Client: Which surface of the target, the protein archease, does my 72-residue minibinder cover? Here are the sequences.

Target: MKKYELIDHTADIAIKAYGKNLSEAFENAAKAMFDIITDSSEVDSIGQYDVELEAPDLEQLLVDWLSELLYLNTARNQVFGFFKVELDEKKSKLKAKVFGDKFDLSKHKIGAEIKAVTYHMLEVRKKRPFHVQVLFDI

Starting binder: SKLNEILVLLNQFQHQMGQLPKEEAEVIEAGLSSGPGSISEEEAREKIEKILRNMRGAPSFFERSVERVLAQ

Here is the predicted structure of the unmutated complex.
Amino acid sequence: MKKYELIDHTADIAIKAYGKNLSEAFENAAKAMFDIITDSSEVDSIGQYDVELEAPDLEQLLVDWLSELLYLNTARNQVFGFFKVELDEKKSKLKAKVFGDKFDLSKHKIGAEIKAVTYHMLEVRKKRPFHVQVLFDI
Amino acid sequence: SKLNEILVLLNQFQHQMGQLPKEEAEVIEAGLSSGPGSISEEEAREKIEKILRNMRGAPSFFERSVERVLAQ
């Protein structure tokens, strides 16, 4: 099963990420974001971050999820390649373990710079087939 | 540094929302710059503290993230 696909847009990049459940769709959205950032580089699981988030709804939770990871990339020079997400859909809470490495030009390529996760094209499909959709400001 | 992390968060907020006043956007850009148009760390800190006090409509994620950085 394909985990995500690029959606045609002018200057920015939109993704649609799929999963067998919403947790997997959130994982695959994060994978897609880092494939964009690293030009699909392999990222070893050298280190780990734990993420816990709560939001008013699942749509905001998706934005906050990706925004936290983008912050770690931009401010702490991290890139991630593996994501384990546990969602409490009724409470709109997320717990995750995120695995990756410090960005290093000897290991990783430079893809696109993502400036922000936006509210454009934002969608969380809460039943089969599960997917999430979001647009990144490049 | 804590200042740099705050500037990164503010820059994300600006691009996510698209609505900071021009003067605040220029402070963020100057604080992140390392060439012409840059400002000193102390000057950036003073201006950033003013922006943070006047923030409105910020998602709770950004407020919590700024608080987390400041508590370090």
């Amino acid at each position: 099963m394909k985990k995500y696909e690029l959606i045609d847009h002018t200057a920015d990049i939109a993704i649609k990420a799929y999963g067998k459940n919403l947790s997997e769709a959130f994982e695959n959205a994060a994978k897609a974001m880092f494939d964009i950032i690293t030009d699909s580089s392999e990222v070893d699981s050298i280190g780990q971050y734990d993420v816990e988030l709560e939001a008013p709804d699942l749509e905001q939770l998706l934005v906050d999820w990706l925004s936290e990871l983008l912050y770690l990339n931009t401010a702490r020079n991290q890139v991630f390649g593996f994501f384990k997400v546990e969602l409490d859909e009724k409470k709109s809470k997320l717990k995750a373990k995120v695995f990756g490495d410090k960005f290093d030009l000897s290991k990783h390529k430079i893809g696109a710079e993502i400036k922000a996760v936006t509210y454009h094209m934002l969608e969380v499909r809460k039943k089969r087939p599960f997917h999430v959709q979001v647009l990144f400001d490049i | 540094s804590k200042l740099n992390e705050i500037l990164v968060l503010l820059n994300q907020f600006q691009h996510q929302m698209g609505q900071l006043p021009k003067e605040e956007a220029e402070v963020i850009e100057a604080g992140l710059s390392s060439g012409p148009g840059s400002i000193s760390e102390e000057e950036a800190r003073e201006k950033i503290e003013k922006i943070l006090r006047n923030m409105r409509g910020a998602p709770s994620f950004f407020e919590r993230s700024v608080e987390r950085v400041l508590a370090q």

Consultant: It lies along the target helix carrying Asp64, Ser67, Glu68 and Tyr71, and reaches the neighbouring strand and loop around Lys115 to Tyr119. Both binder helices take part. Every structure and outcome here is a prediction, with no binding measurement behind it.

Client: What happens with Glu5Ala, Leu9Gln, Met17Phe and Gln72His together in the binder?

Consultant: Predicted affinity falls sharply, and the variant has no reliable pose. In the first helix, Glu5 originally hydrogen-bonds to the target's Tyr71 and forms a salt bridge with its Arg76, neither of which alanine can do. Leu9 rests on that same tyrosine, Met17 on the target's Tyr119, and the terminal Gln72 only grazes Arg76. The blame cannot be assigned to one mutation.

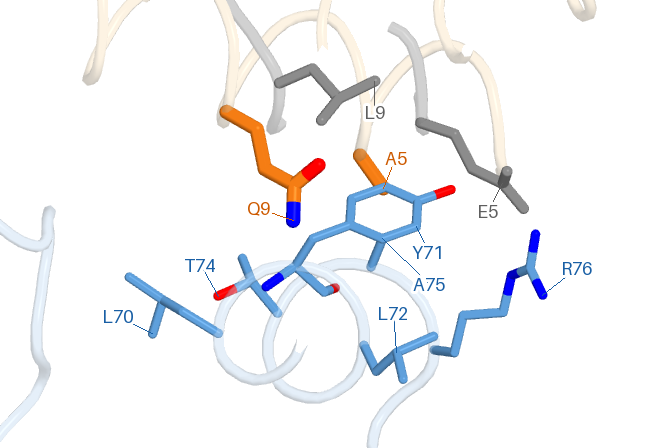
Glu5Ala and Leu9Gln on the earlier pose near target Tyr71 and Arg76, with old side chains gray, new ones orange and target residues blue. Here and below, any dashes link polar atoms that lie close in one sampled model; a bond that most other predictions lack is treated as absent in the text.

Client: And Arg68Ala?

Consultant: The modelled interface deteriorates badly, leaving the binder's placement uncertain. Arg68, in the binder's second helix, pairs with the target's Glu68. Alanine has neither the charge nor the reach, which suggests that this salt bridge is an anchor.

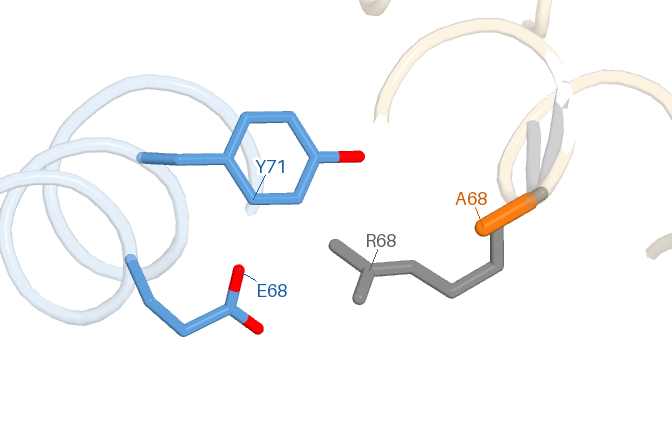
Arg68Ala on the earlier pose, beside target Glu68 and Tyr71.

Client: How about Met17Leu with Ser65Gln?

Consultant: Predicted affinity drops steeply, with no dependable pose. Branched leucine may fit the target's Tyr119 less well than flexible methionine, or glutamine may crowd the spot where the binder's Ser65 brushes the target's Glu68. This variant cannot separate the two.

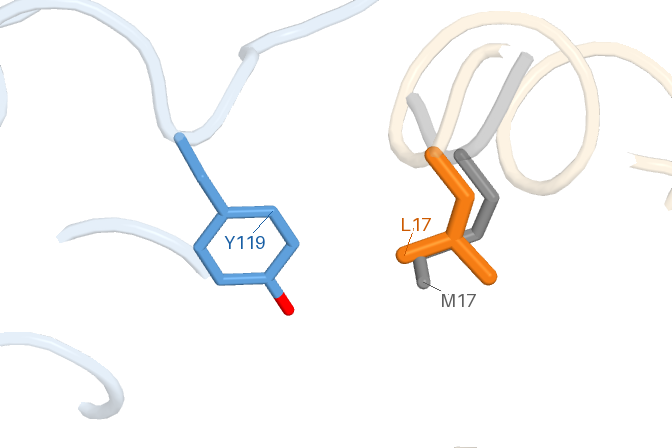
Met17Leu beside target Tyr119.

Client: What about Met17Phe with Arg64Met?

Consultant: The modelled interface deteriorates severely, and no clear pose emerges. Arg64, in the second helix, donates a hydrogen bond to the backbone of the target's Glu54, which a methionine side chain cannot. Phenylalanine also adds bulk by the target's Tyr119, so either could be responsible.

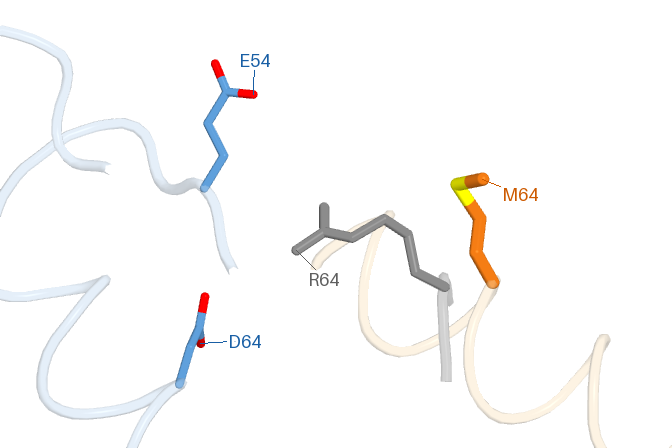
Arg64Met on the earlier pose, near target Glu54 and Asp64.

Client: What does Gln72Arg do alone?

Consultant: It brings a large fall in predicted affinity and an unresolved pose. The binder's last residue would put a positive charge near the target's Arg76, so repulsion is plausible, though the faint original contact hardly explains so large an effect.

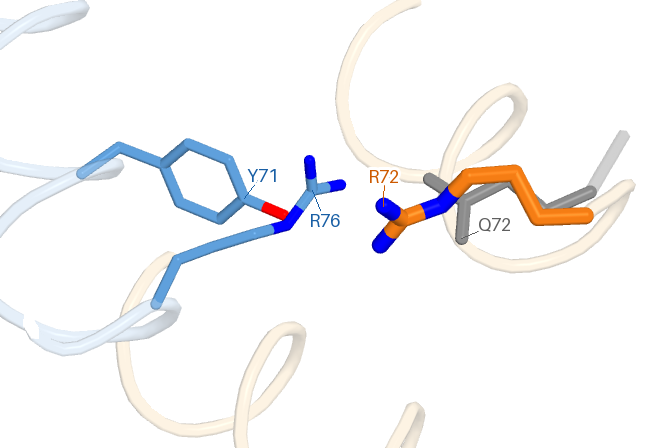
Gln72Arg on the earlier pose, near target Tyr71 and Arg76.

Client: And Gln16Asn?

Consultant: The modelled interface deteriorates greatly, and the docking becomes unreliable. From the first helix, Gln16 hydrogen-bonds to the target's Ser67, Tyr119 and Val117 backbone, and leans on Tyr119. Asparagine keeps the amide but is one carbon shorter, so reach probably matters.

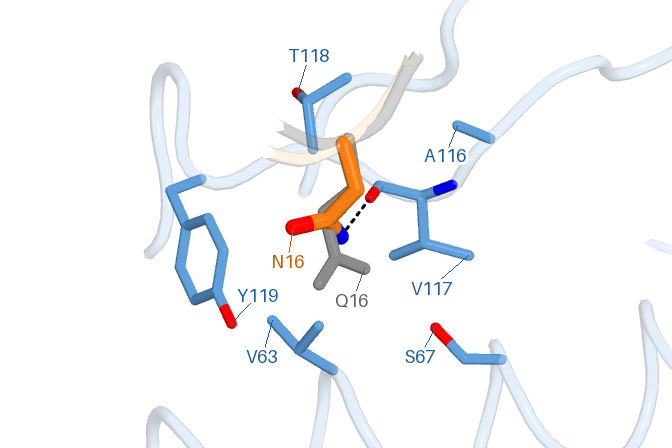
Gln16Asn among target Ser67, Val117 and Tyr119.

Client: Take Glu5Pro, Gln12Met, Met17His and Phe61Arg together.

Consultant: Predicted affinity falls a long way, with no trustworthy pose. Proline gives up Glu5's polar bonds and may distort the helix. Arginine replaces the Phe61 ring that lies across the target's Asp64, Ser67 and Glu68. The other two mutations alter contacts with the target's Tyr71 and Tyr119, and none of the four can be judged separately.

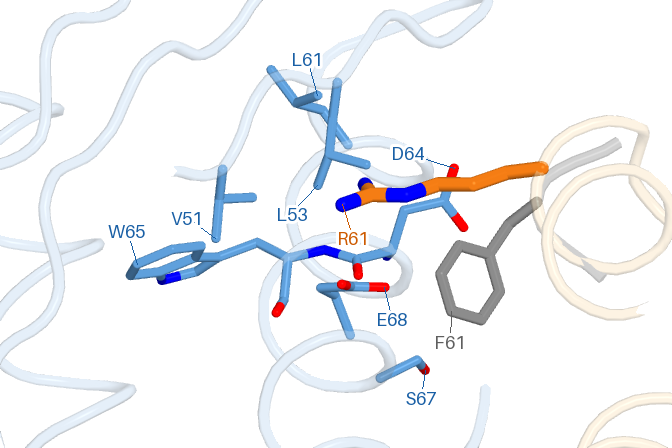
Phe61Arg on the earlier pose, by target Asp64, Ser67 and Glu68.

Client: What about Pro59Met with Arg68Glu?

Consultant: The modelled interface deteriorates, again without a settled pose. Pro59, in the second helix, only skims the target's Gln60 and Tyr119. Losing the salt bridge to the target's Glu68 is the likelier cause, as it fits the alanine result too. The starting binder remains the best design so far.

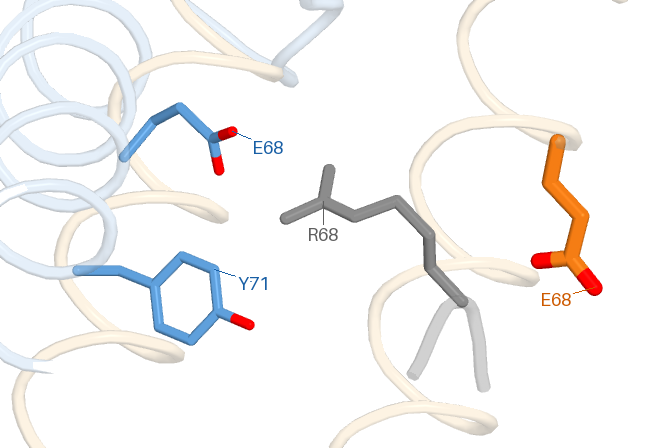
Arg68Glu on the earlier pose, beside target Glu68 and Tyr71.

Client: And Gln12Met by itself?

Consultant: Predicted affinity rises. In the first helix, Gln12 hydrogen-bonds to the backbone of the target's Ser67 and Tyr71 while touching Leu70 and Tyr71. Methionine gives up those bonds and nestles against all three residues. This largely nonpolar patch seems to suit a flexible, hydrophobic side chain, something the earlier four-mutation variant masks. Met12 is carried forward.

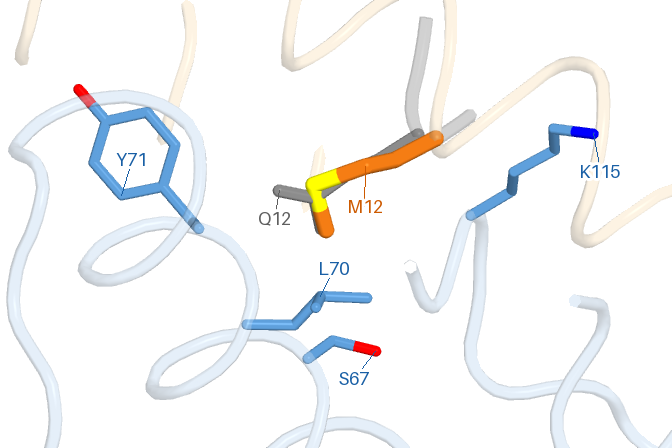
Gln12Met among target Ser67, Leu70, Tyr71 and Lys115.

Client: What does Gln19His do on that background?

Consultant: Predicted affinity is essentially unchanged. Neither side chain makes a lasting target contact from this first-helix position, so Gln19 stays.

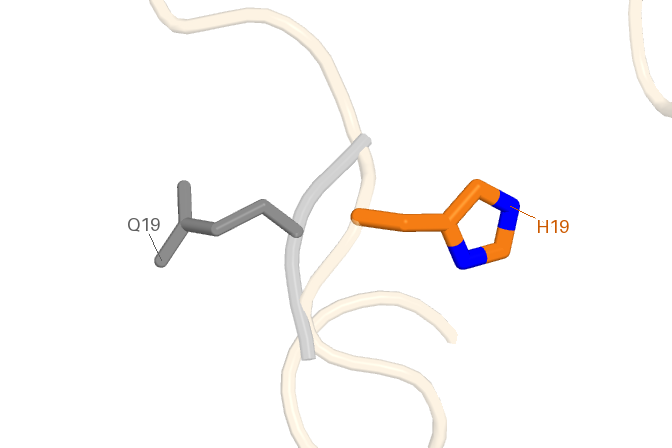
Close-up of Gln19His.

Client: How do Asn4Tyr and Gly31Ala fare?

Consultant: The modelled interface improves, and both join the best design so far. Asn4 has no stable contact, whereas Tyr4 hydrogen-bonds to the backbone of the target's Thr74 and rests on Ala75. Position 31 stays clear of the target, though alanine may steady the first helix, so the credit is uncertain. The gain comes despite the binder's Gln16 losing its hydrogen bond to Tyr119.

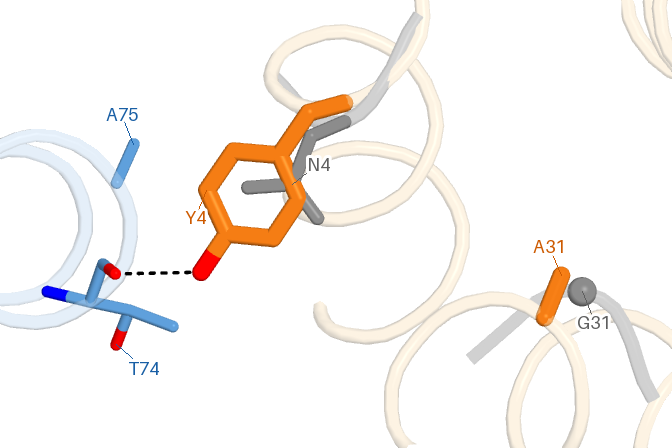
Asn4Tyr and Gly31Ala, with target Thr74 and Ala75.

Client: What about Ser1Asn, Pro21Leu, Pro36Glu and Ser65Thr?

Consultant: Up goes predicted affinity, and all four are kept. Only position 65 engages the target: serine grazes Glu68, while threonine, with its extra methyl group, sits against Tyr71. Positions 1 and 36 are in loops, and Leu21 may regularize the first helix. The binder's Glu5 also gains packing on Ala75 and Arg76, and its Gln19 on Thr118, while Met17 leaves Tyr119. No single mutation can claim the gain.

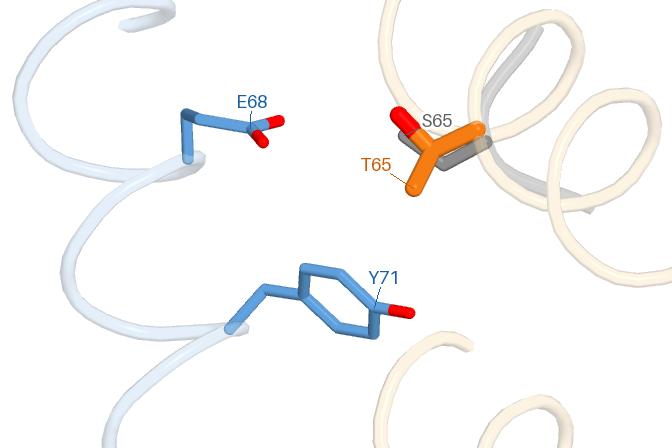
Ser65Thr beside target Glu68 and Tyr71.

Client: And Ala25Pro?

Consultant: The modelled interface deteriorates markedly against the best design so far. Neither residue contacts the target, but proline lacks a backbone amide hydrogen and may bend the first helix. Consistent with a shift, the binder's Tyr4 loses its bond to Thr74, while its Gln19 gains hydrogen bonds to the target's Asp12, His120 and Asp137. Those evidently do not compensate.

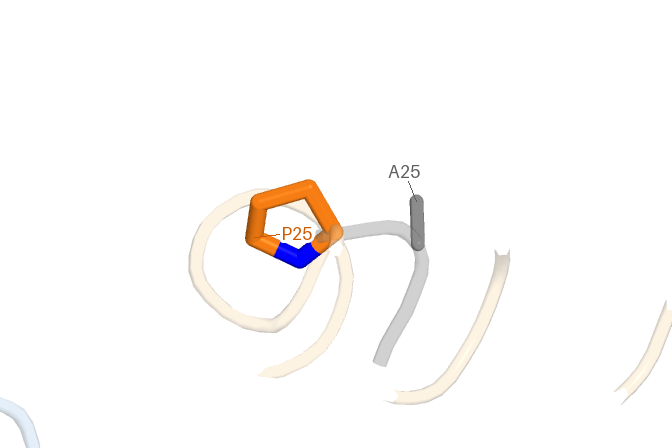
Close-up of Ala25Pro.

Client: What does Gly18Arg change?

Consultant: Predicted affinity holds about level. Neither glycine nor arginine engages the target from this first-helix site, so the charge has no apparent partner there. Gly18 is retained.

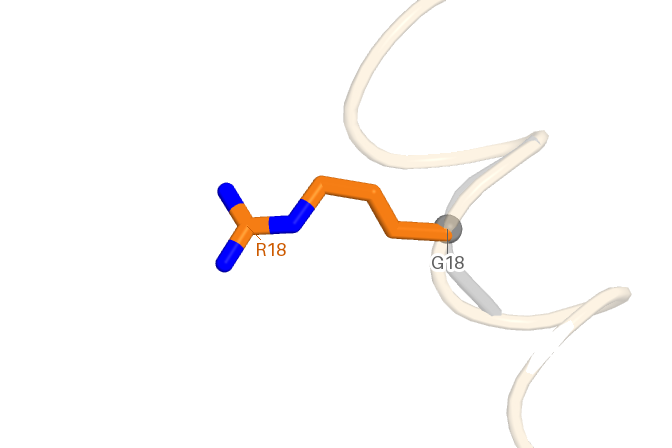
Close-up of Gly18Arg.

Client: How about Leu20Tyr?

Consultant: Predicted affinity falls heavily. Both side chains pack against the target's Tyr119, but the larger, rigid ring may displace the first helix. At its far end, Tyr4 loses its bond to the target's Thr74 and Glu5 its packing on Arg76, although Gln19 gains a hydrogen bond to the target's Asp12.

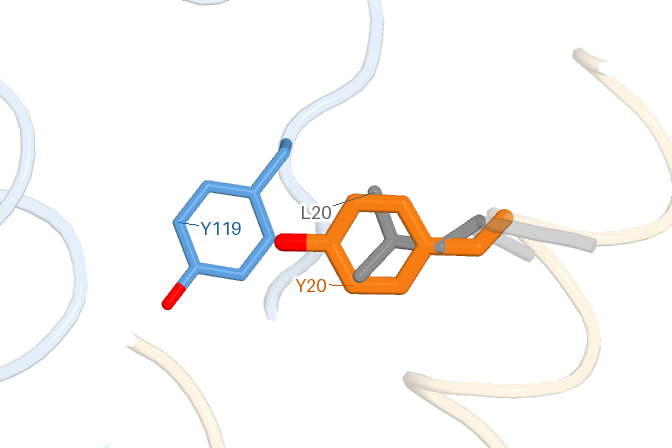
Leu20Tyr beside target Tyr119.

Client: And Leu20Met?

Consultant: The modelled interface is about as good as before. Methionine preserves leucine's contact with the target's Tyr119, suggesting that the site accepts a medium-sized nonpolar side chain. Leu20 stays.

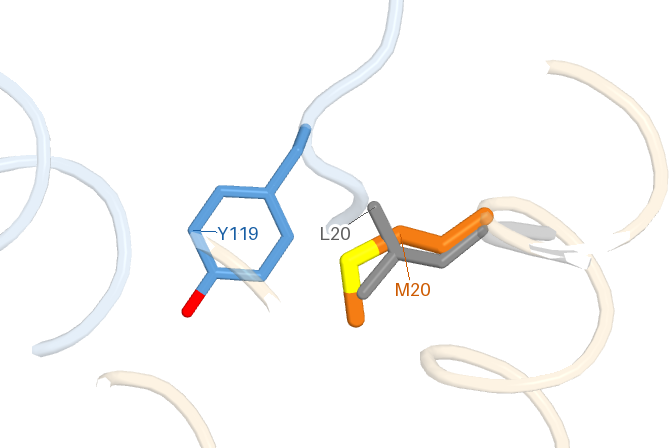
Leu20Met beside target Tyr119.

Client: Which design is best overall?

Consultant: The one combining Ser1Asn, Asn4Tyr, Gln12Met, Pro21Leu, Gly31Ala, Pro36Glu and Ser65Thr. Its predicted affinity is far above the starting binder's, and its interface is modelled with confidence.

Final binder: NKLYEILVLLNMFQHQMGQLLKEEAEVIEAALSSGEGSISEEEAREKIEKILRNMRGAPSFFERTVERVLAQ

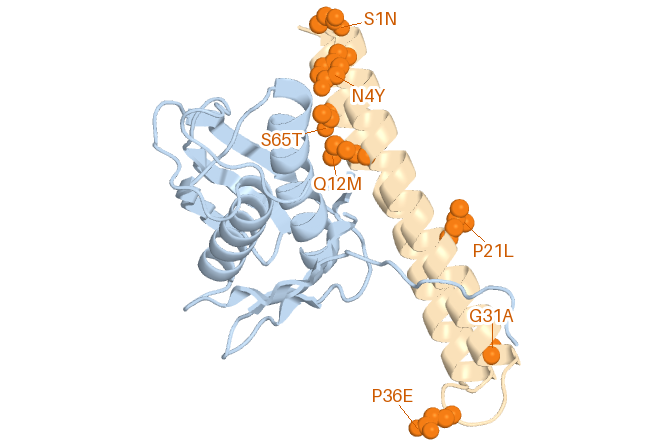
The final complex, with the target pale blue, the binder pale orange and side chains that differ from the start as orange spheres.

Client: So what does this target want from a binder?

Consultant: The predictions favor nonpolar packing around the target's Leu70 and Tyr71, from binder Met12, Leu9 and Thr65, with Tyr4 and Val8 covering Thr74 and Ala75 and Phe61 lying along the same target helix. They favor complementary charges too: binder Arg68 with target Glu68, Arg64 with Asp64, and Glu5 with Arg76. Across the site, the binder's His15 bonds to Asp137, full-length glutamine at 16 reaches the Val117 backbone, and leucine or methionine at 20 meets Tyr119. Single mutations support the choices at 12, 16, 20 and 68 most directly; the others rest on contacts or combined changes. The predictions argue against shortening Gln16, removing Arg68's charge, and placing tyrosine at 20, arginine at 72 or proline at 25.